# Reading a minibinder's interface with a DUF4437 protein

Our target is a DUF4437 domain-containing protein from Pseudomonadota.

The target's sequence: MHAGKCLLVVMTSLLAGCASSSVQPLGESMIVVPIEAAQFVPVDPASPNGTQVAVLSGDPTSGPSAMLMRLRKGGGTPHIHSSDYQLVVLQGTMKHLGKGQAAADGKPLNPGSYWFQPGGKTHADPCLTDECLLFIVWAGKRDGRLPTEGDQ

The starting minibinder: MSKTLFEALKEALEDPELRERVSRPEVREAFLKLLEAYYRLAEAIRRGEDAYREYEEVVRAYRELRDAYEEKYGEDILKDVDFAEFFV

This is the structural model for those sequences.
């Protein structure tokens, strides 16, 4: 008989099913950006000395991305993004504050510090030094809005 | 398509219908406060200064304008504004 042929087909089907699970690739090509080649642009053209972003991969206007962000001292306005992000501090000192948290109660976050921020949640991010440099990975598009009374 | 706060303020000054609406007594003071708050924030950033107070003033003035405009016209004048330019 041909029992081994049926067994092989079943095994192949099981492997193919496992290989087709819901994991989607984030990119297909290697990307290398030396820091000297990063293209920093101001987020507000009317304020060229303000916050600047260098997109490293993806397109933050429409989907997932990775970027460098350069901030001046200050900020810390509570706000909300629709997408999750992960962040590492590369230079300077930050704080990362949840809804209603006083800035004095936040921990100073020196270079190497990390945070995860869920989309839809109020947070604030003051830069405590003259300049901060951040590495950020967005799980979806990058946007921003100001909180309302019902936002957590 | 979304727009920056600067673009929205510029449109309100340049579009005759929007300019007429924000010039009405019920809205005018709140609109001028937001213009001034935005200008002071932009100046503080340009000078490299600590801008915590200026950010808070923009938020406060934004809420006042939104509330006054919605009360008068039933619309959110800033509905298309994306504030990502100010935030991490």
């Amino acid at each position: 008989m041909h029992a081994g042929k049926c067994l092989l087909v079943v095994m192949t089907s099981l492997l193919a099913g496992c290989a087709s699970s819901s994991v989607q690739p984030l990119g297909e090509s290697m990307i290398v950006v030396p820091i000297e080649a990063a293209q920093f642009v101001p987020v507000d053209p009317a304020s060229p000395n303000g916050t600047q972003v260098a997109v490293l991969s993806g397109d933050p206007t429409s989907g997932p991305s990775a970027m460098l962000m350069r901030l001046r001292k200050g900020g810390g306005t509570p706000h909300i993004h629709s997408s999750d992000y992960q962040l590492v501090v590369l230079q300077g000192t930050m704080k990362h504050l949840g809804k209603g948290q006083a800035a004095a109660d936040g921990k100073p976050l020196n270079p190497g510090s990390y945070w995860f921020q869920p989309g839809g949640k109020t947070h604030a991010d003051p830069c405590l030094t003259d300049e901060c440099l951040l590495f950020i990975v967005w799980a979806g598009k990058r946007d921003g809005r100001l909180p309302t009374e019902g936002d957590q | 398509m979304s727009k920056t706060l600067f673009e929205a303020l510029k449109e309100a000054l340049e579009d005759p219908e929007l300019r007429e609406r924000v010039s009405r007594p019920e809205v005018r003071e709140a609109f001028l406060k937001l213009l001034e708050a935005y200008y002071r924030l932009a100046e503080a950033i340009r000078r490299g200064e600590d801008a915590y107070r200026e950010y808070e003033e923009v938020v406060r003035a934004y809420r006042e304008l939104r509330d006054a405009y919605e009360e008068k016209y039933g619309e959110d004048i800033l509905k298309d504004v994306d504030f990502a330019e100010f935030f991490v």

Every structure and every effect on binding described here comes from computation rather than experiment.

## The helices and the C-terminal tail

We begin with Phe6Tyr, in the binder's first helix, and the mutant ranks about level with the starting design. Either ring rests against target Ala46, so the added hydroxyl seems to offer little. The starting design remains our parent, the best so far.

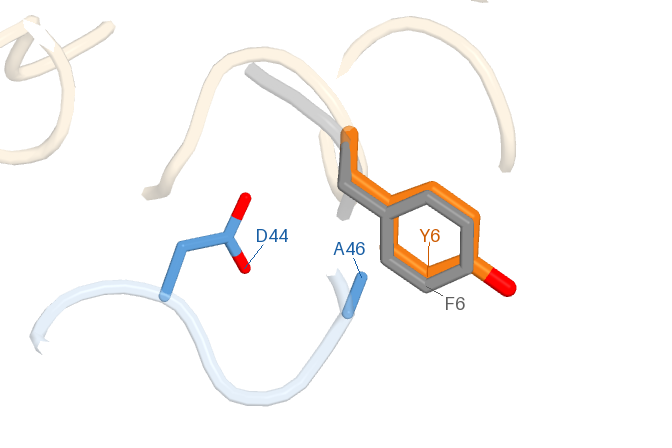
Phe6Tyr near target Asp44 and Ala46, with the old side chain gray, the new one orange and the target's residues blue. The close-ups each come from a single predicted structure, whose polar contacts are dashed; the description keeps to bonds found in a majority of the models.

Now take Ala42Val with Glu85Leu, a pair that is predicted to bind better. In helix 3, Ala42 grazes target Ser47, and valine also brushes Ala46. In the binder's tail, Glu85 lies against target Val43 and Asp44, putting like charges together, whereas leucine keeps only the hydrophobic contact with Val43. Relief of that repulsion is a plausible explanation, though neither mutation is tested alone. We carry both forward.

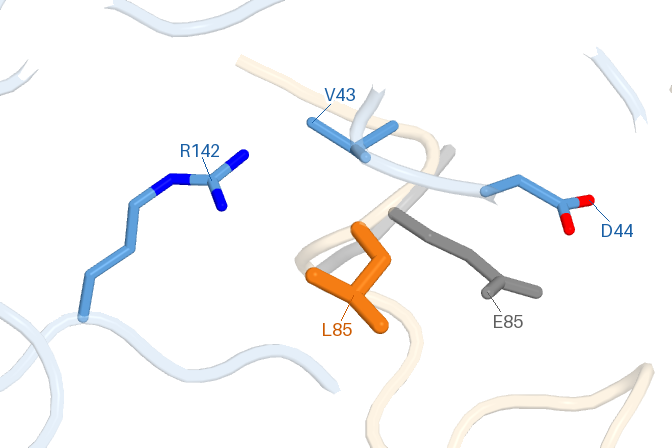
Glu85Leu with target Val43, Asp44 and Arg142.

Asp50Leu with Phe86Tyr ranks far lower than this new parent. Both are loop residues with only glancing contacts, Asp50 with target Lys73 and Gly74, and Phe86 with target Asp44 and Thr51. The mutant cannot be placed reliably on the target, and such light contacts don't explain why.

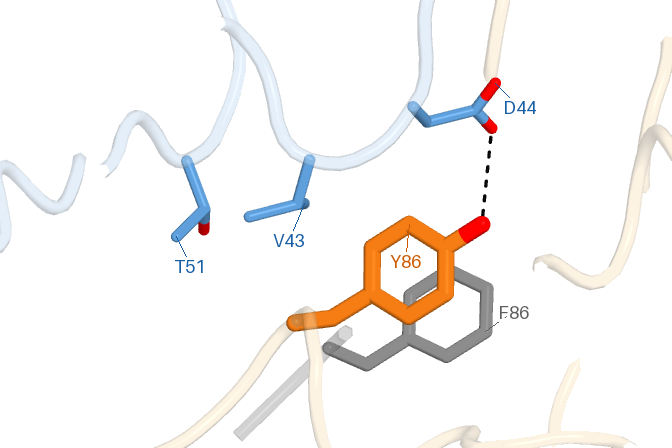
Phe86Tyr with target Val43, Asp44 and Thr51.

Asp50His with Ala84Gly also comes out far behind in the prediction, with no dependable bound structure. The parent's Ala84 sits against target Asp143 and Gly144, and its backbone hydrogen-bonds to Arg142. Glycine might loosen the tail, but this mutant and the previous one both lose Asp50, so that is a suspect too.

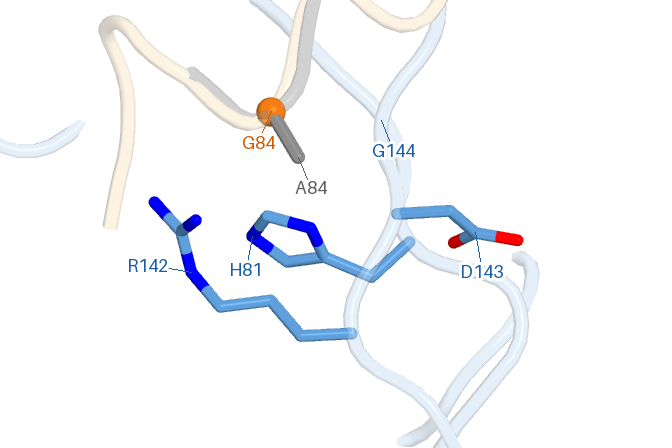
Ala84Gly with target His81, Arg142, Asp143 and Gly144.

What about Tyr52Leu with Ala84Val? It underperforms in silico. In helix 4, Tyr52 only skims target Gly75 and Gly76, while leucine settles against Gly75. Val84 keeps the backbone hydrogen bond to target Arg142 and the contact with Asp143, trading packing against Gly144 for packing against Arg142. Nothing here clearly accounts for the loss, and we keep the parent.

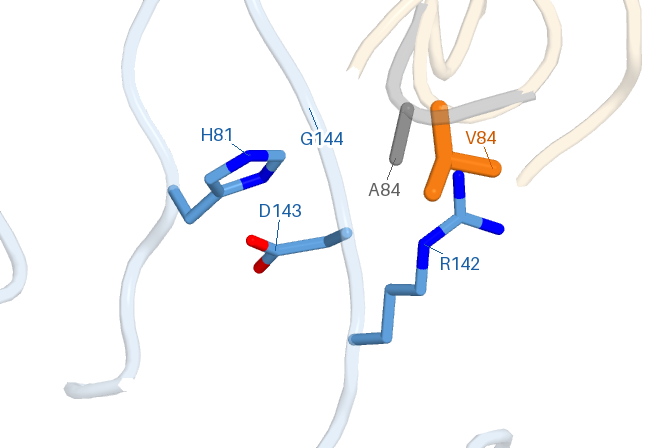
Ala84Val with target His81, Arg142, Asp143 and Gly144.

Phe83Lys with Phe87His, both in the tail, is predicted to bind far worse. In the parent, Phe83 leans on target Leu146 and Phe87 on target Thr77 and His79, while their backbones hydrogen-bond to Gly144 and Arg142, respectively. The mutant has no trustworthy placement. More polar side chains may cost hydrophobic packing, but we can't divide the blame between them.

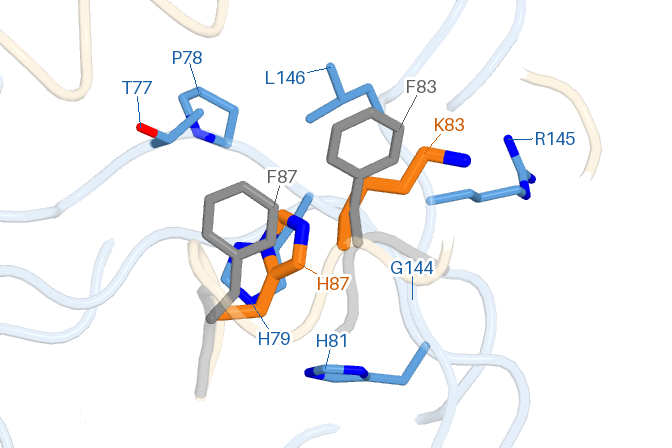
Phe83Lys and Phe87His with target residues including Thr77, His79, Gly144 and Leu146.

Tyr52Phe leaves predicted binding essentially unchanged. Without its hydroxyl, the ring goes from skimming target Gly75 and Gly76 to lying along Lys73, Gly74 and Gly75, and binder Asp50 moves against that same lysine. Notice that more contact need not mean a higher rank. Tyr52 stays.

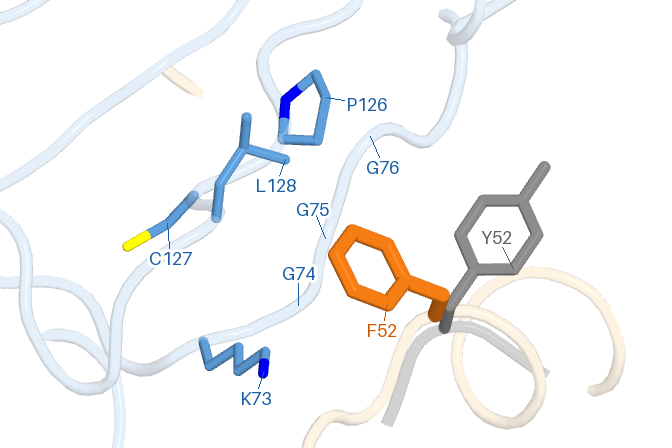
Tyr52Phe with target Lys73 through Gly76 and Pro126 through Leu128.

## Helix 3 and the loops

Tyr38Arg, in helix 3, is predicted to destabilize the complex severely. The tyrosine hydrogen-bonds to target Asp44, and you might expect arginine to make a salt bridge there. Yet no convincing complex emerges. A rigid ring may position its hydroxyl, or support the binder's fold, in a way that a flexible, charged chain cannot.

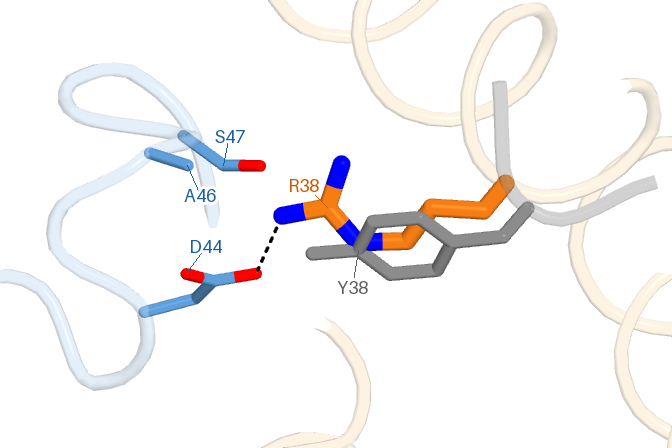
Tyr38Arg with target Asp44, Ala46 and Ser47.

Back in the tail, Ala84Asp with Leu85Asn ranks far lower. The mutant's binding geometry is uncertain, so we reason from the parent, where Ala84 touches target Asp143 and Leu85 touches target Val43. Aspartate could bring like charges together, and asparagine would give up a hydrophobic contact. Either or both may matter.

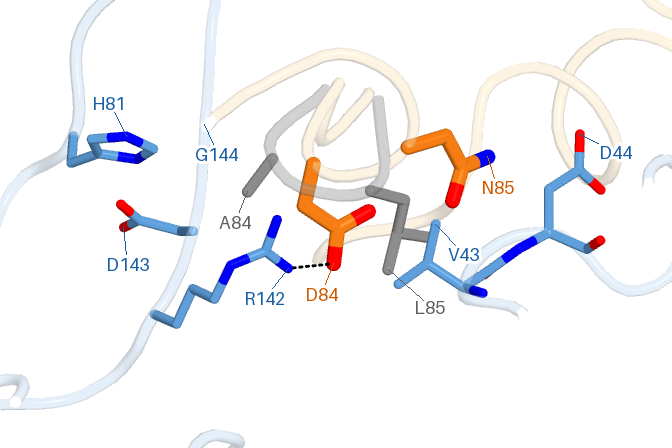
Ala84Asp and Leu85Asn with target residues including Val43, Asp44, Arg142 and Asp143.

Gly48Tyr with Phe87Leu underperforms badly in silico, again without a reliable placement. Gly48, in the loop after helix 3, just reaches target Arg72, and Phe87 lies against target Thr77 and His79. Loop glycines often adopt backbone angles that other residues tolerate poorly, so we can't assume that losing the ring at position 87 is the cause.

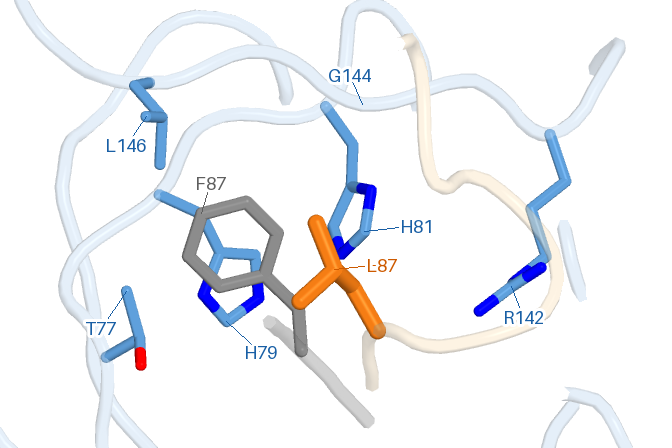
Phe87Leu with target residues including Thr77, His79 and Arg142.

Val81Thr, near the base of the tail, is predicted to bind worse. These similarly shaped residues both merely brush target Gly144. Elsewhere, binder Ile45 and Tyr52 gain contact with target Gly50 and Gly74, respectively, while binder Arg63 loses its hydrogen bond to the backbone of target Pro147. The effect may therefore be indirect. Our parent still carries just Ala42Val and Glu85Leu.

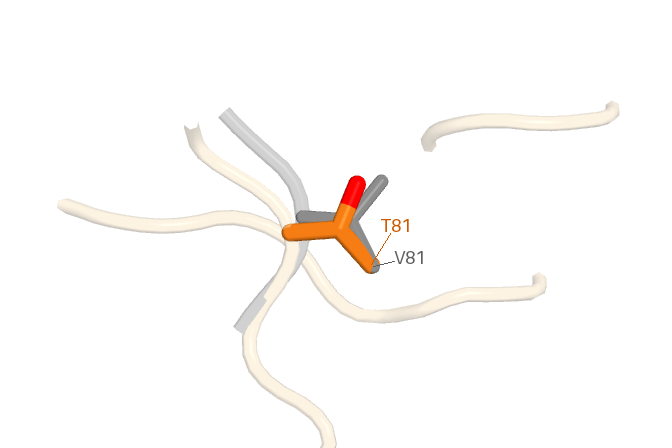
Val81Thr, with no target residue close enough to be drawn.

## Helix 4 and the tip of the tail

With Arg66Gln, in helix 4, the prediction is roughly a tie. Arginine only grazes target Thr148, and glutamine makes no lasting contact, which suggests a peripheral position. Binder Val42 and Ile45 settle against target Ala46 and Ser47 without evident benefit, and Arg66 stays.

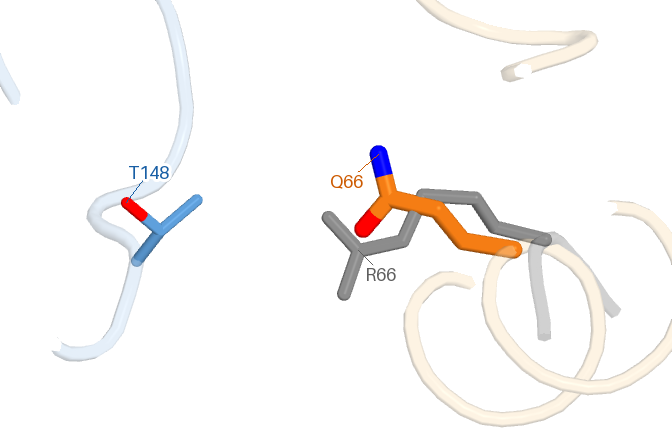
Arg66Gln with target Thr148.

One helical turn away, Arg63Phe comes out ahead in the prediction. Arginine's hydrogen bond to the backbone of target Pro147 gives way to a ring lying against Leu146 and Thr148. An exposed hydrogen bond competes with water, so covering nonpolar surface is plausibly worth more here. Binder Val42 and Ile45 gain contacts too, but those also appear with Arg66Gln, to no advantage. Phe63 joins the parent.

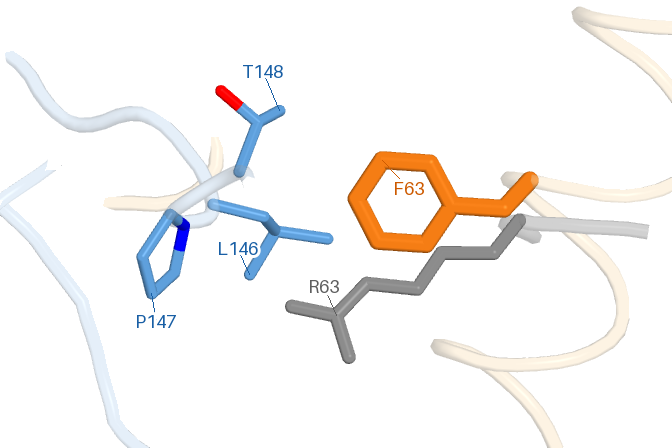
Arg63Phe with target Leu146, Pro147 and Thr148.

Next, Phe87Gly removes a side chain altogether, and it is predicted to stabilize the complex. The ring's contacts with target Thr77, His79 and Leu146 vanish, but the backbone hydrogen bond to Arg142 survives. Meanwhile, the backbones of binder Val88 and Ile45 gain hydrogen bonds to target Asp125 and Asn49, respectively. Glycine's small size and flexibility may let the tail's tip seat better. This mutant becomes the parent.

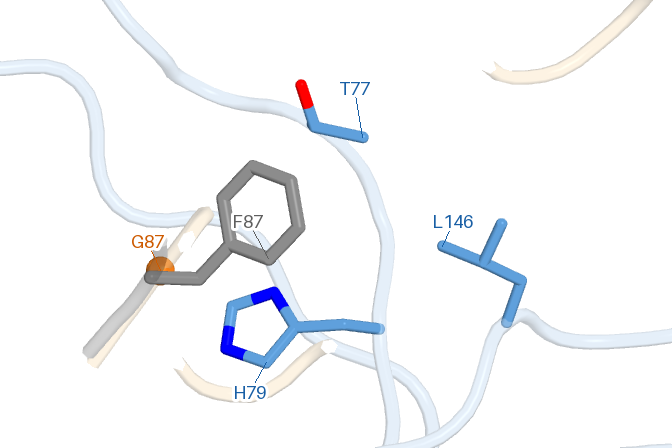
Phe87Gly with target Thr77, His79 and Leu146.

Val42Ile with Phe63Arg falls far behind in the prediction. Position 42 moves from target Ala46 to Ser47, and the restored arginine hardly reaches target Leu146. The binder shifts, picking up contacts with target Thr77 and Asp44 but losing the backbone hydrogen bonds from its own Ile45 and Ala84. Undoing Arg63Phe probably contributes, although isoleucine's share is unknown. We keep neither mutation.

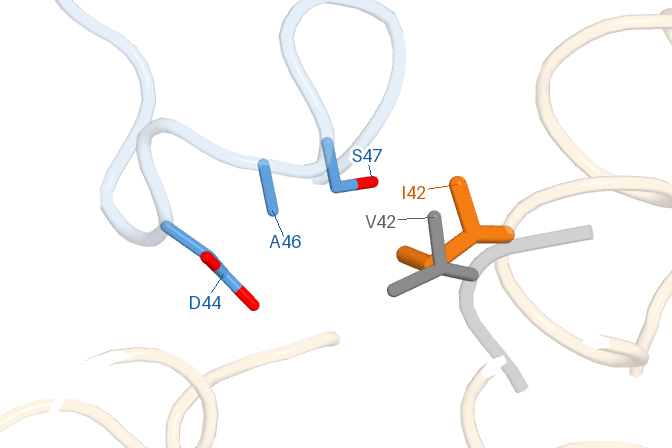
Val42Ile with target Asp44, Ala46 and Ser47.

## Around target Thr77 and Arg142 to Leu146

Tyr55Asn with Ala84Ser outperforms the parent in silico. In helix 4, tyrosine only skims target Thr77, whereas the shorter asparagine hydrogen-bonds to it. Ser84 keeps alanine's contact with target Asp143 and its backbone hydrogen bond to Arg142, and adds a side-chain bond to that arginine. Both new polar groups find partners, so either could account for the gain. Both go forward.

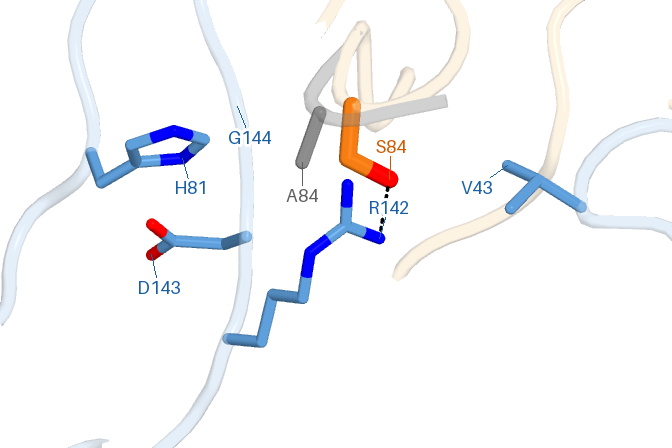
Ala84Ser with target residues including Arg142, Asp143 and Gly144.

Val42Ile with Phe83Glu is predicted to bind much worse, and no credible bound arrangement appears. The parent's Val42 touches target Ala46, while Phe83 lies across target Arg145 and Leu146. Glutamate would be a poor cover for that leucine, even with an arginine nearby. Still, Val42Ile has now appeared in two poorly ranked mutants, so it may share the blame.

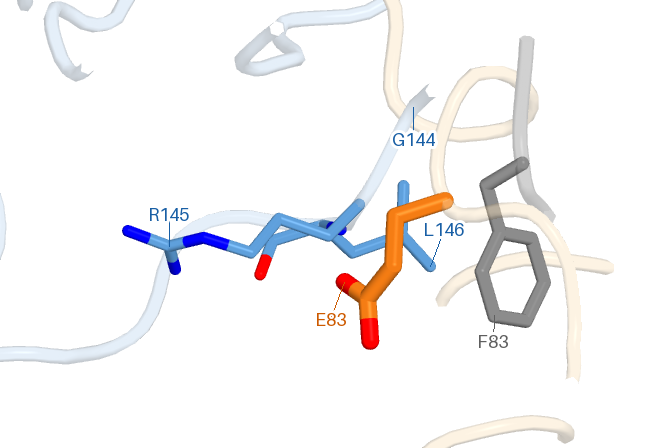
Phe83Glu, laid onto the parent's pose, with target Gly144, Arg145 and Leu146.

Ser84Asp, on its own, ranks far lower. Aspartate does form a salt bridge with target Arg142, but serine's hydrogen bonds to it, including the backbone one, are gone, as is the contact with Asp143. Binder Ile45, Tyr52 and Phe63 lose contacts as well. Perhaps a larger, negative side chain beside target Asp143 unseats the tail, at a cost the salt bridge cannot repay.

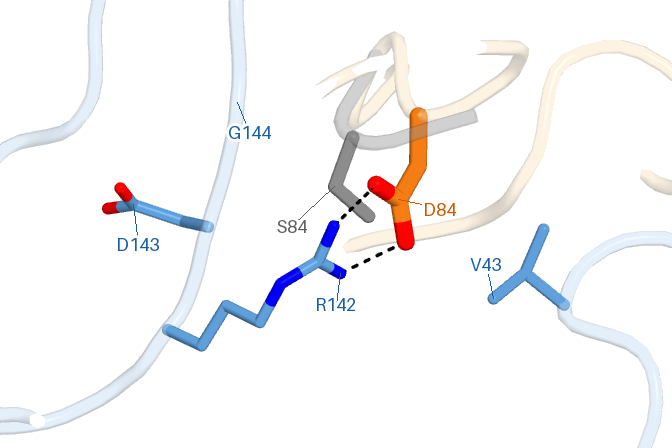
Ser84Asp with target Val43, Arg142, Asp143 and Gly144.

Phe83Tyr adds a hydroxyl, and it is predicted to destabilize the complex greatly. Either residue pairs backbone to backbone with target Gly144 and rests on Arg145 and Leu146, so the local contacts don't explain it. Farther away, binder Ile45 loses its contact with target Ser47 and its bond to Asn49, and binder Tyr52 leaves target Gly76. Accommodating the hydroxyl may nudge the helices away. We keep Phe83.

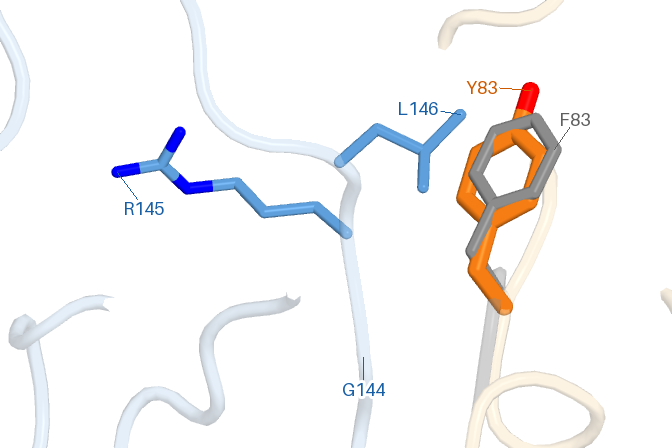
Phe83Tyr with target Gly144, Arg145 and Leu146.

## The whole interface

The best design carries Ala42Val, Tyr55Asn, Arg63Phe, Ala84Ser, Glu85Leu and Phe87Gly. It is predicted to bind far better than the starting design, and its interface is modelled with confidence.

Its sequence: MSKTLFEALKEALEDPELRERVSRPEVREAFLKLLEAYYRLVEAIRRGEDAYRENEEVVRAYFELRDAYEEKYGEDILKDVDFSLFGV

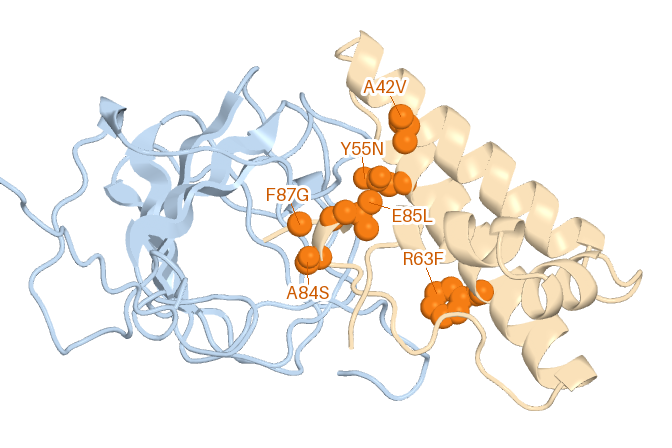
The final complex, with the target pale blue, the binder pale orange and the side chains that differ from the start as orange spheres.

So what does this target want? The predictions favor a tail held through its backbone, with binder Phe83 bonding to target Gly144, and binder Ser84 and Gly87 to target Arg142. They prefer phenylalanine at 83, a small uncharged residue at 84 and glycine at 87, and probably a hydrophobic residue over an acid at 85. At the tip, Val88 nestles among target Met69, Leu71, Tyr85, Leu134 and Ile136, with its backbone bonded to nearby polar groups, though no mutant tests it.

On the binder's helices, the predictions favor tyrosine at 38 to meet target Asp44, and phenylalanine at 63 to join Val59 and Tyr62 around target Leu146. A small hydrophobic side chain at binder position 42 and a short hydrogen-bonding one at 55 also fit, though each comes out ahead only as part of a pair.

The predictions argue against arginine at 38, threonine at 81, tyrosine at 83 and aspartate at 84, and less directly against disturbing the binder's Gly48 and Asp50. Above all, they favor preserving the tail's backbone hydrogen bonds and the nonpolar packing around them over adding a charge simply because the target has an opposite one nearby.